User: The target is the bifunctional PutA protein from Gammaproteobacteria, possibly just one domain of it. What site does this 64-residue minibinder face?

Target: MLCLADDENDLLIQLAAVLAVGSSAVWPETDISKPLRARLPKDVQARIKLIPDWTKDEVIFDAVLHHGDSDQLRAICQQIAQRSGAIVGVNGLSHGETNVPLERLVIERALSVNTAAAGGNASLMTIG

Starting binder: DRRRRRAIARRILENFRRQLARLERRGRVRRDADGEFSLESFAAMLRVLNYLADRGGPAFFDDQ

Advisor: Two binder helices cover a hydrophobic patch around the target's Leu12, Ala16, Leu19, Ala20 and Leu102, edged by charged residues such as Arg39, Asp43 and Glu103. All structures and changes in binding here are computed predictions, unconfirmed by measurement. Each step is compared with the reference, the best design so far.

User: What do L23A, V29E and L52E do?

Advisor: They are predicted to be severely damaging, and the binder cannot be placed reliably. Its Leu23 normally rests on target Leu102 and Glu103, its Val29 on target Val106, and its Leu52 on target Leu12. Shrinking one hydrophobic side chain and charging the others probably undermines that packing.

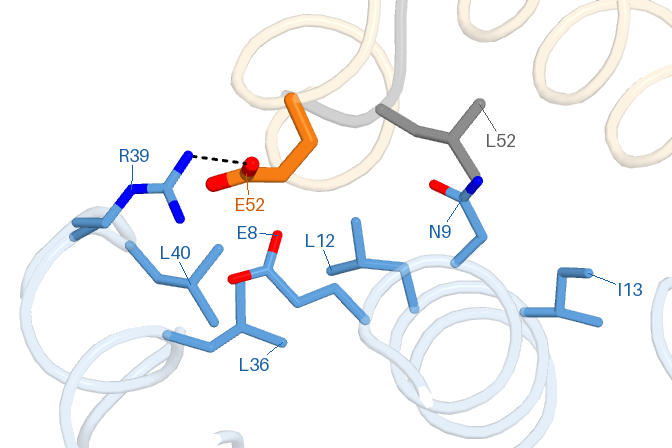
L52E is shown with the old side chain in gray, the new one in orange, and target residues including Leu12 and Ile13 in blue. In every panel, a dashed line is a polar contact in that particular model; a bond that most other predictions lack is treated as absent in the text.

User: What about R26L, L49M and R55I?

Advisor: This step is predicted to be strongly damaging, leaving the binding position uncertain. Leucine and isoleucine cannot reproduce binder Arg26's salt bridge to target Glu103 or binder Arg55's hydrogen bond to target Asn9. Replacing binder Leu49, which touches target Ala16, may also contribute.

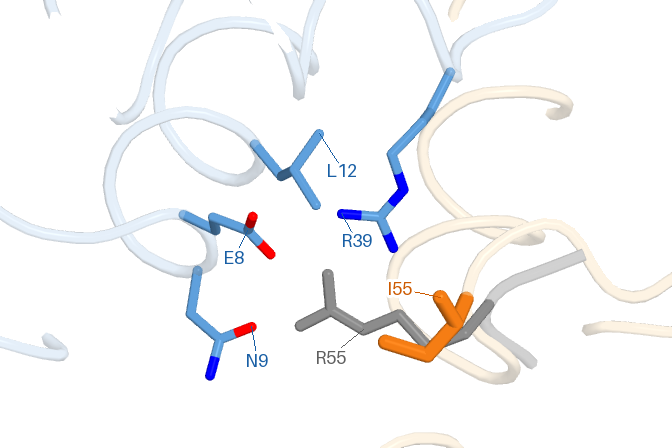
R55I appears with target Glu8, Asn9 and Arg39.

User: And F16W, R28I and R30Y?

Advisor: The combination is predicted to be damaging. Binder Trp16 keeps phenylalanine's contacts, Ile28 only grazes the target, and Tyr30 gains packing on target Val106 and Arg109. However, binder Leu23 loses target Leu102, so the added bulk may disturb neighbouring packing.

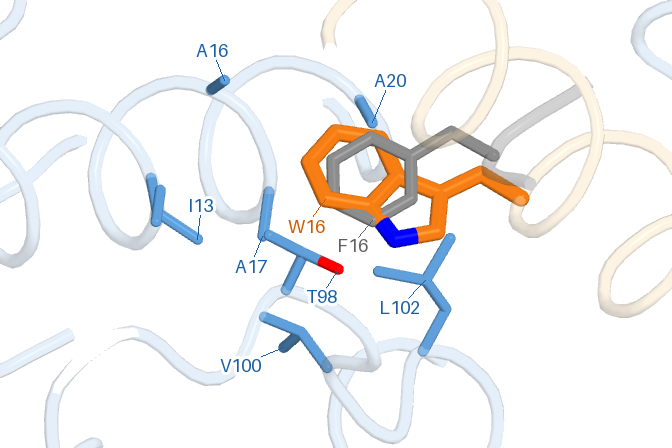
F16W is drawn among target Ala16, Ala17, Val100 and Leu102.

User: How do A44S and M45S fare?

Advisor: They are predicted to be very damaging. Both serines retain the old contacts around target Leu19, and binder Ser45 adds a hydrogen bond to the backbone of target Ala16. Small polar groups probably cover this greasy surface poorly, and burying a hydroxyl costs it its bonds to water.

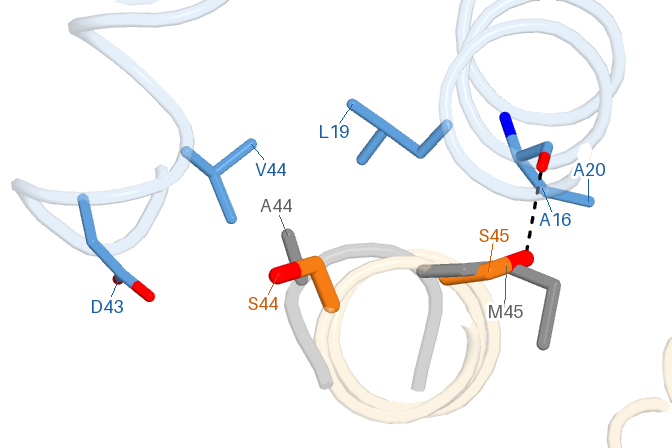
M45S and A44S are shown beside target Ala16, Leu19 and Ala20.

User: What happens with Q19M and L20G?

Advisor: The pair is predicted to be severely damaging, and no dependable arrangement emerges. Methionine cannot make binder Gln19's hydrogen bonds to the backbone of target Val100 and Leu102. Glycine removes the side chain covering target Ala20 and Leu102, and may loosen the helix.

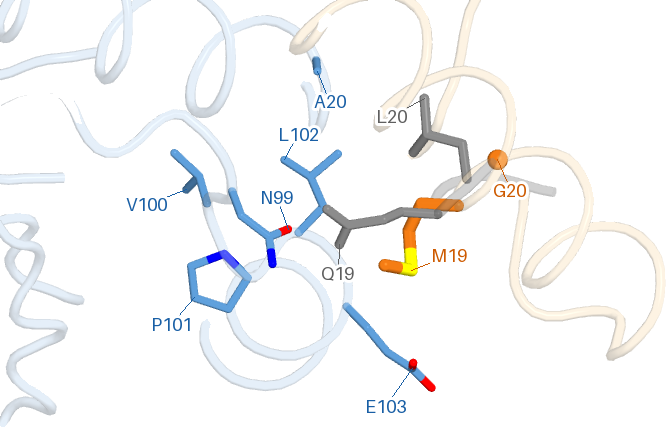
Q19M and L20G appear near target Ala20, Val100 and Leu102.

User: What about L23E with L49E?

Advisor: These mutations are predicted to be highly damaging, with the binder's placement unresolved. The leucines lie against target Leu102, Glu103 and Ala16. Glutamates would bring charge onto nonpolar surface, and target Glu103 could repel the one at position 23.

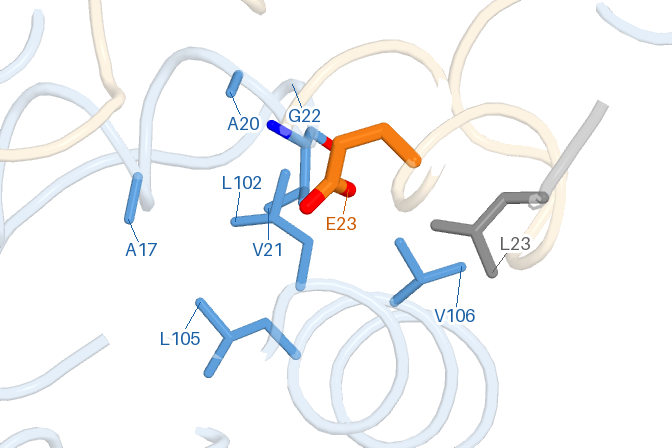
L23E, with the variant overlaid on the earlier pose, is shown near target Ala20, Leu102 and Val106.

User: And L20I with L52V?

Advisor: This step is predicted to be damaging. Binder Ile20 keeps target Leu102 but loses target Ala20, which binder Phe37 now touches. Binder Val52 still meets target Leu12, while binder Ala44 loses target Leu19. Shape seems to matter as well as hydrophobicity, and both replacements branch near the backbone, which suits helices less well.

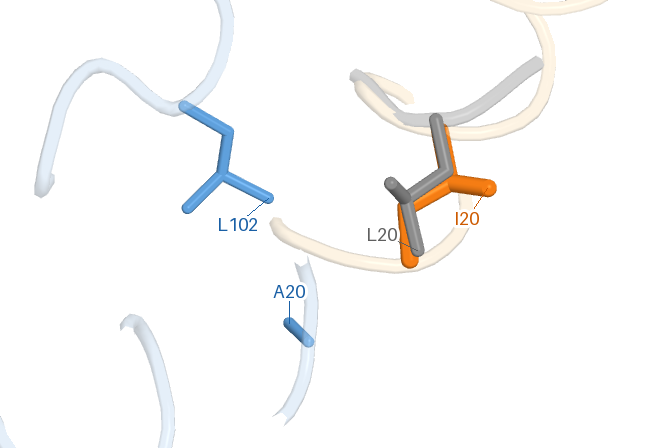
L20I is drawn with target Ala20 and Leu102.

User: What comes of L23F, D32R and R55V?

Advisor: Together they are predicted to be strongly damaging, and yield no trustworthy complex. Phenylalanine may fit poorly in leucine's place against target Leu102, and valine cannot keep the hydrogen bond to target Asn9. Binder Asp32 has no lasting contact to lose.

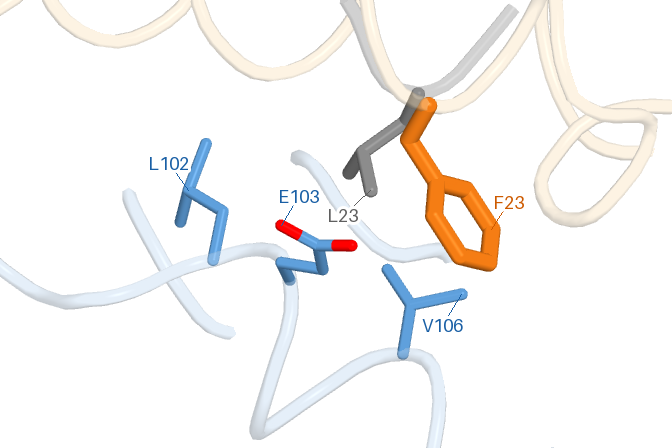
L23F appears beside target Leu102, Glu103 and Val106.

User: How about E40Y and V48M?

Advisor: They are predicted to be very damaging. Binder Tyr40 gains packing on target Arg47, and binder Met48 keeps valine's partners, target Leu12, Leu15, Ala16 and Val44. Yet the binder shifts, losing packing from its Leu23 and Leu49 and the hydrogen bond from its Ser41 to target Arg47. The longer methionine may act as a wedge.

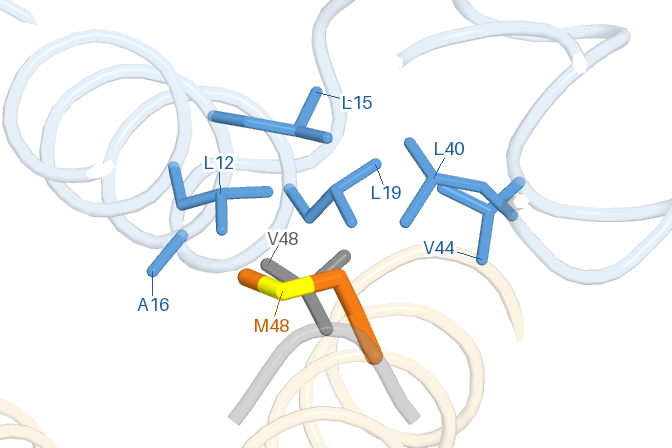
V48M is shown among target Leu12, Leu15, Ala16 and Val44.

User: What do M45R, L52F and R55N do?

Advisor: This set is predicted to be severely damaging. The binder moves, its Arg45 merely brushes target Leu19, and its positions 52 and 55 disengage. A charged group probably suits methionine's place on target Ala16, Leu19 and Ala20 poorly, though its effect is not isolated.

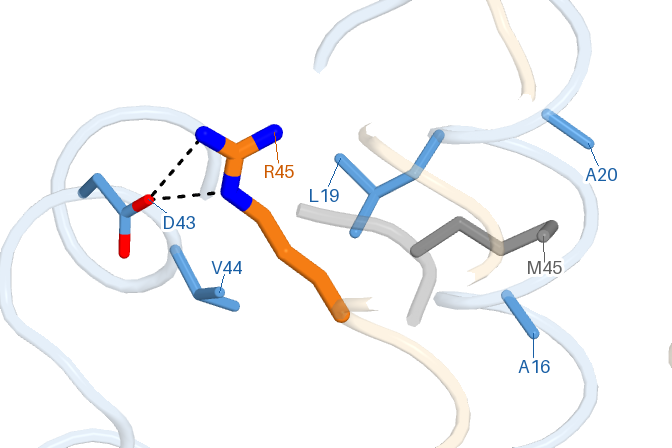
M45R is drawn near target Ala16, Leu19 and Ala20.

User: And R30F, S41F and V48Y?

Advisor: These are predicted to be highly damaging, with no clear docking position. Binder Arg30 only skims the target, but binder Ser41 hydrogen-bonds to target Arg47 and the Leu19 backbone, which a phenyl ring cannot do. Tyrosine may also overfill the space that binder Val48 occupies.

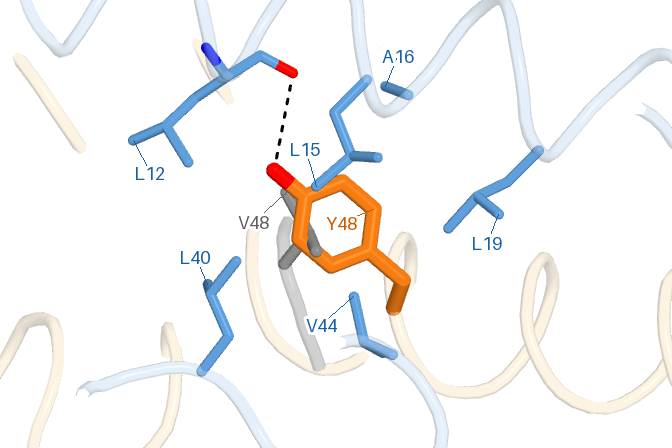
V48Y appears among target Leu12, Leu15 and Val44.

User: What about E36R, F37V and F42Y?

Advisor: This step is predicted to be advantageous and becomes the reference. None of the old residues holds a steady target contact. Now binder Arg36 makes a backbone hydrogen bond with target Arg109, binder Val37 rests on target Val21, and binder Arg47 adds packing on target Asp43. Binder Tyr42 stays off the interface. The wider footprint plausibly explains the gain.

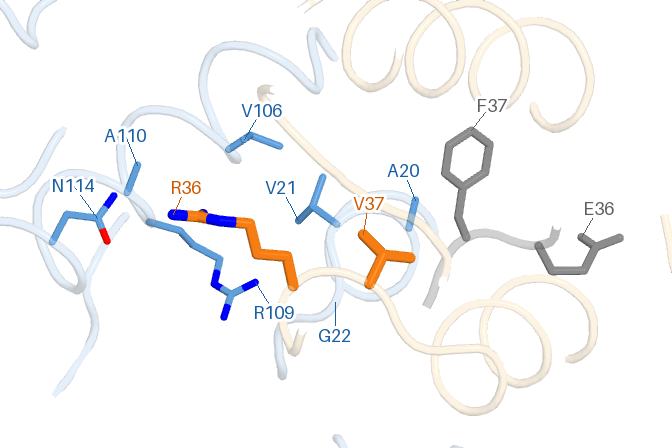
E36R and F37V, with the old binder overlaid on the new pose, are shown near target Val21 and Arg109.

User: How do L23Y, R36K and R55K compare?

Advisor: They are predicted to be damaging. Binder Tyr23 keeps leucine's partners, but binder Lys36 loses target Arg109. Binder Lys55 still bonds to target Asn9, without the reference's salt bridge to target Glu8, and binder Ser41 releases the backbone of target Leu19. These polar losses may add up.

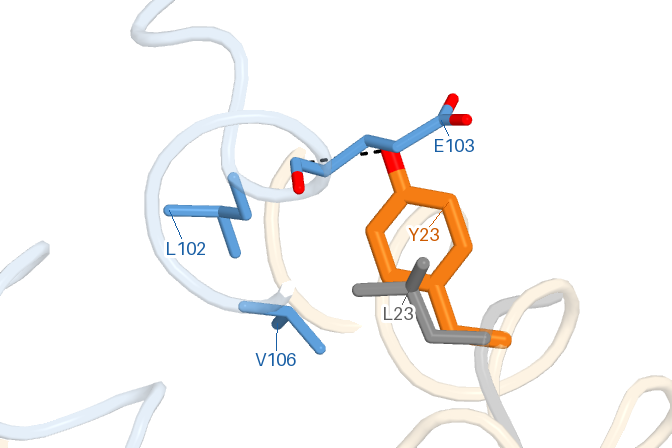
L23Y is drawn beside target Leu102, Glu103 and Val106.

User: What follows from F16Y, V48A and Y51L?

Advisor: The trio is predicted to be strongly damaging. Binder Tyr16 adds a hydrogen bond to the backbone of target Ile13. However, binder Ala48 reaches only target Leu15, and binder Leu51 loses target Leu36 and the hydrogen bond to target Arg39. Thinner packing along the second helix is a likely cause.

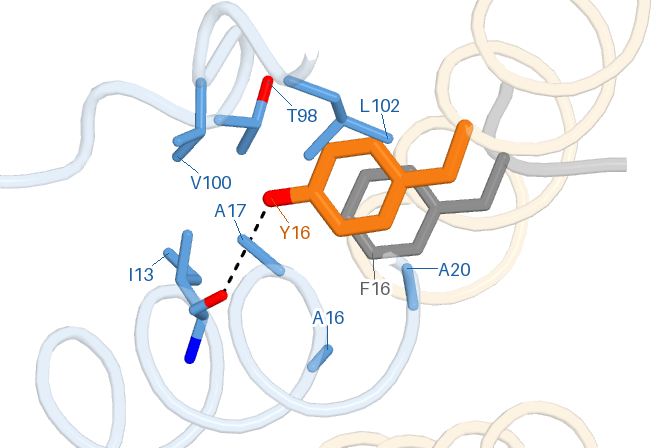
F16Y appears with target Ile13, Ala16, Val100 and Leu102.

User: And R17Q with Y51F?

Advisor: This is predicted to be tolerated, with little change, so the reference stands. Binder position 17 stays out of contact. Binder Phe51 keeps the packing on target Leu12, Leu36, Arg39 and Leu40 without the hydrogen bond, suggesting that the ring matters more than the hydroxyl. Binder Arg55 loses its salt bridge and sits near the similarly charged target Arg39.

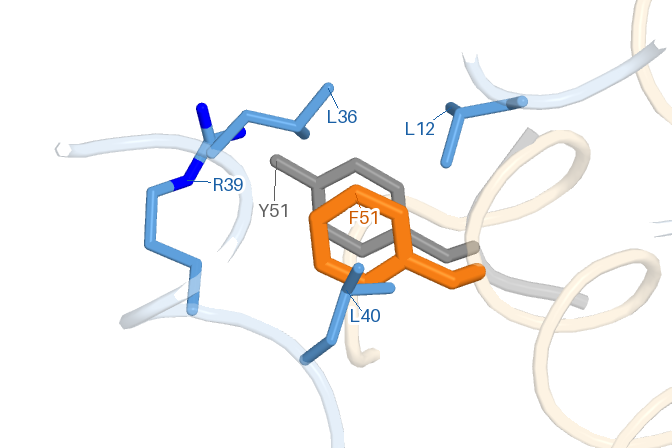
Y51F is shown among target Leu12, Leu36, Arg39 and Leu40.

User: What about D1S and F60L?

Advisor: The pair is predicted to be advantageous, and both mutations join the reference. These positions lie near the binder's ends and make no steady target contact before or after, so contacts do not explain the gain.

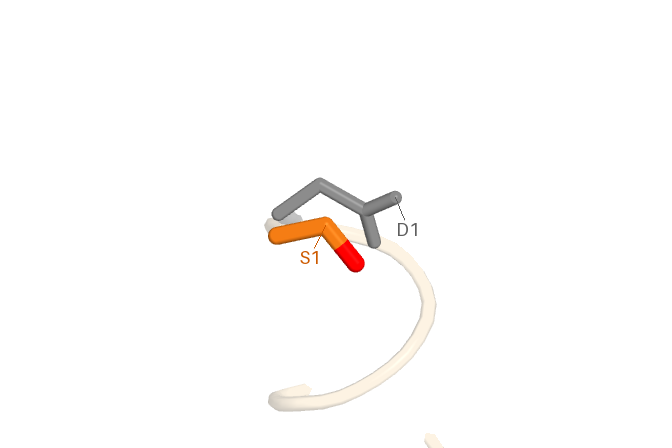
D1S is shown with no target residue close enough to draw.

User: How do I12V, F16N and Y51F fare?

Advisor: They are predicted to be tolerated, about level with the reference, and are not kept. Binder Asn16 retains only target Leu102, binder Phe51 keeps its packing, and binder Asn15 trades its hydrogen bond to target Asn99 for packing. New contacts may compensate: binder Val12 and Ile8 reach target Ile13, and binder Arg11 meets target Thr98.

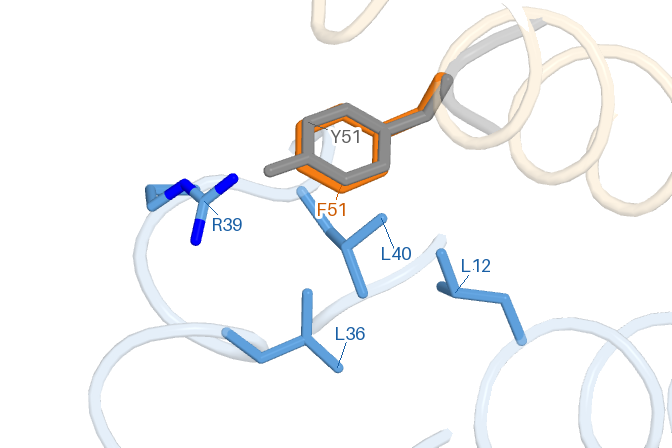
Y51F appears beside target Leu12, Leu36, Arg39 and Leu40.

User: What do A43R, Y51F and R55P do?

Advisor: This step is predicted to be advantageous, and all three carry forward. Binder Arg43 has no steady contact, and binder Phe51 preserves the ring's packing. Binder Pro55 gives up target Glu8 and Asn9 and just grazes target Arg39. Proline might stiffen the loop or avoid the repulsion seen when binder Arg55 accompanies R17Q and Y51F, but no mutation can be credited alone.

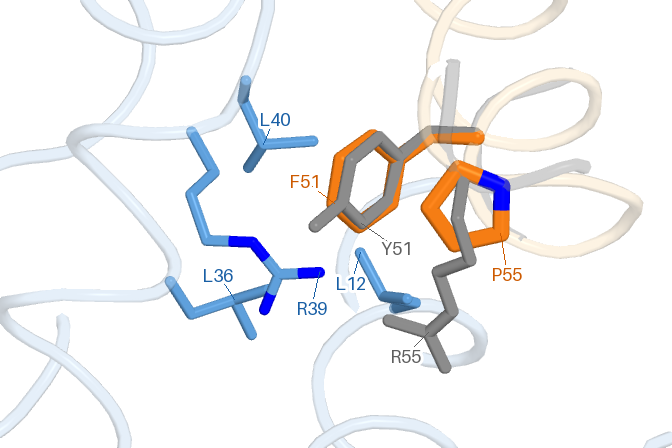
Y51F and R55P, with the old binder overlaid on the new pose, are drawn near target Leu12, Leu36 and Arg39.

User: And L39A, F51A and F61W?

Advisor: They are predicted to be damaging. Binder positions 39 and 61 remain off the interface, while binder Ala51 scarcely reaches target Leu40 and loses the ring's other partners. That vacated surface is the likeliest cause, though changes within the binder could contribute.

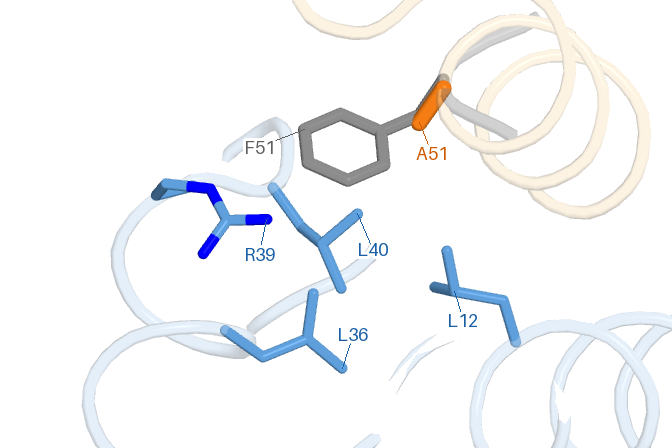
F51A is shown with target Leu12, Leu36, Arg39 and Leu40.

User: Which design is best overall?

Advisor: The one carrying D1S, E36R, F37V, F42Y, A43R, Y51F, R55P and F60L is predicted to be far better than the start, with a confidently modelled interface.

Final binder: SRRRRRAIARRILENFRRQLARLERRGRVRRDADGRVSLESYRAMLRVLNFLADPGGPALFDDQ

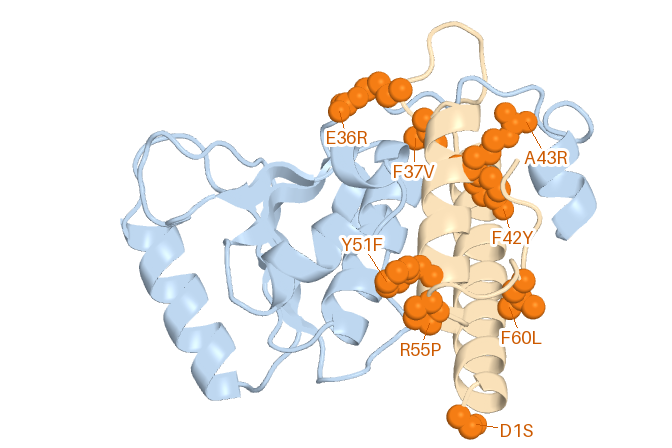
The final complex shows the target in pale blue and the binder in pale orange, with side chains that differ from the start as orange spheres.

User: What does this target want from a binder?

Advisor: The predictions favor a closely fitted hydrophobic face, though grouped mutations leave individual roles uncertain. On the binder's first helix, that means Leu20 and Leu23 against target Leu102, alongside binder Phe16, which appears replaceable in some combinations. On the second, it means Ala44, Met45, Val48, Leu49 and Leu52 over the target helix from Leu12 to Ala20, plus an aromatic ring at binder position 51. A compact binder Val37 extends the face to target Val21.

Around the rim, the favored design keeps hydrogen bonds from its Asn15, Gln19 and Ser41, and salt bridges from its Arg26 and Arg47 to target Glu103 and Asp43. Binder Arg36 is a less certain asset, since it ends up near the positive target Arg109. The predictions argue against charged or small polar residues at binder positions 23, 45, 49 and 52, against enlarging or shrinking binder Val48, and against removing the ring at binder position 51.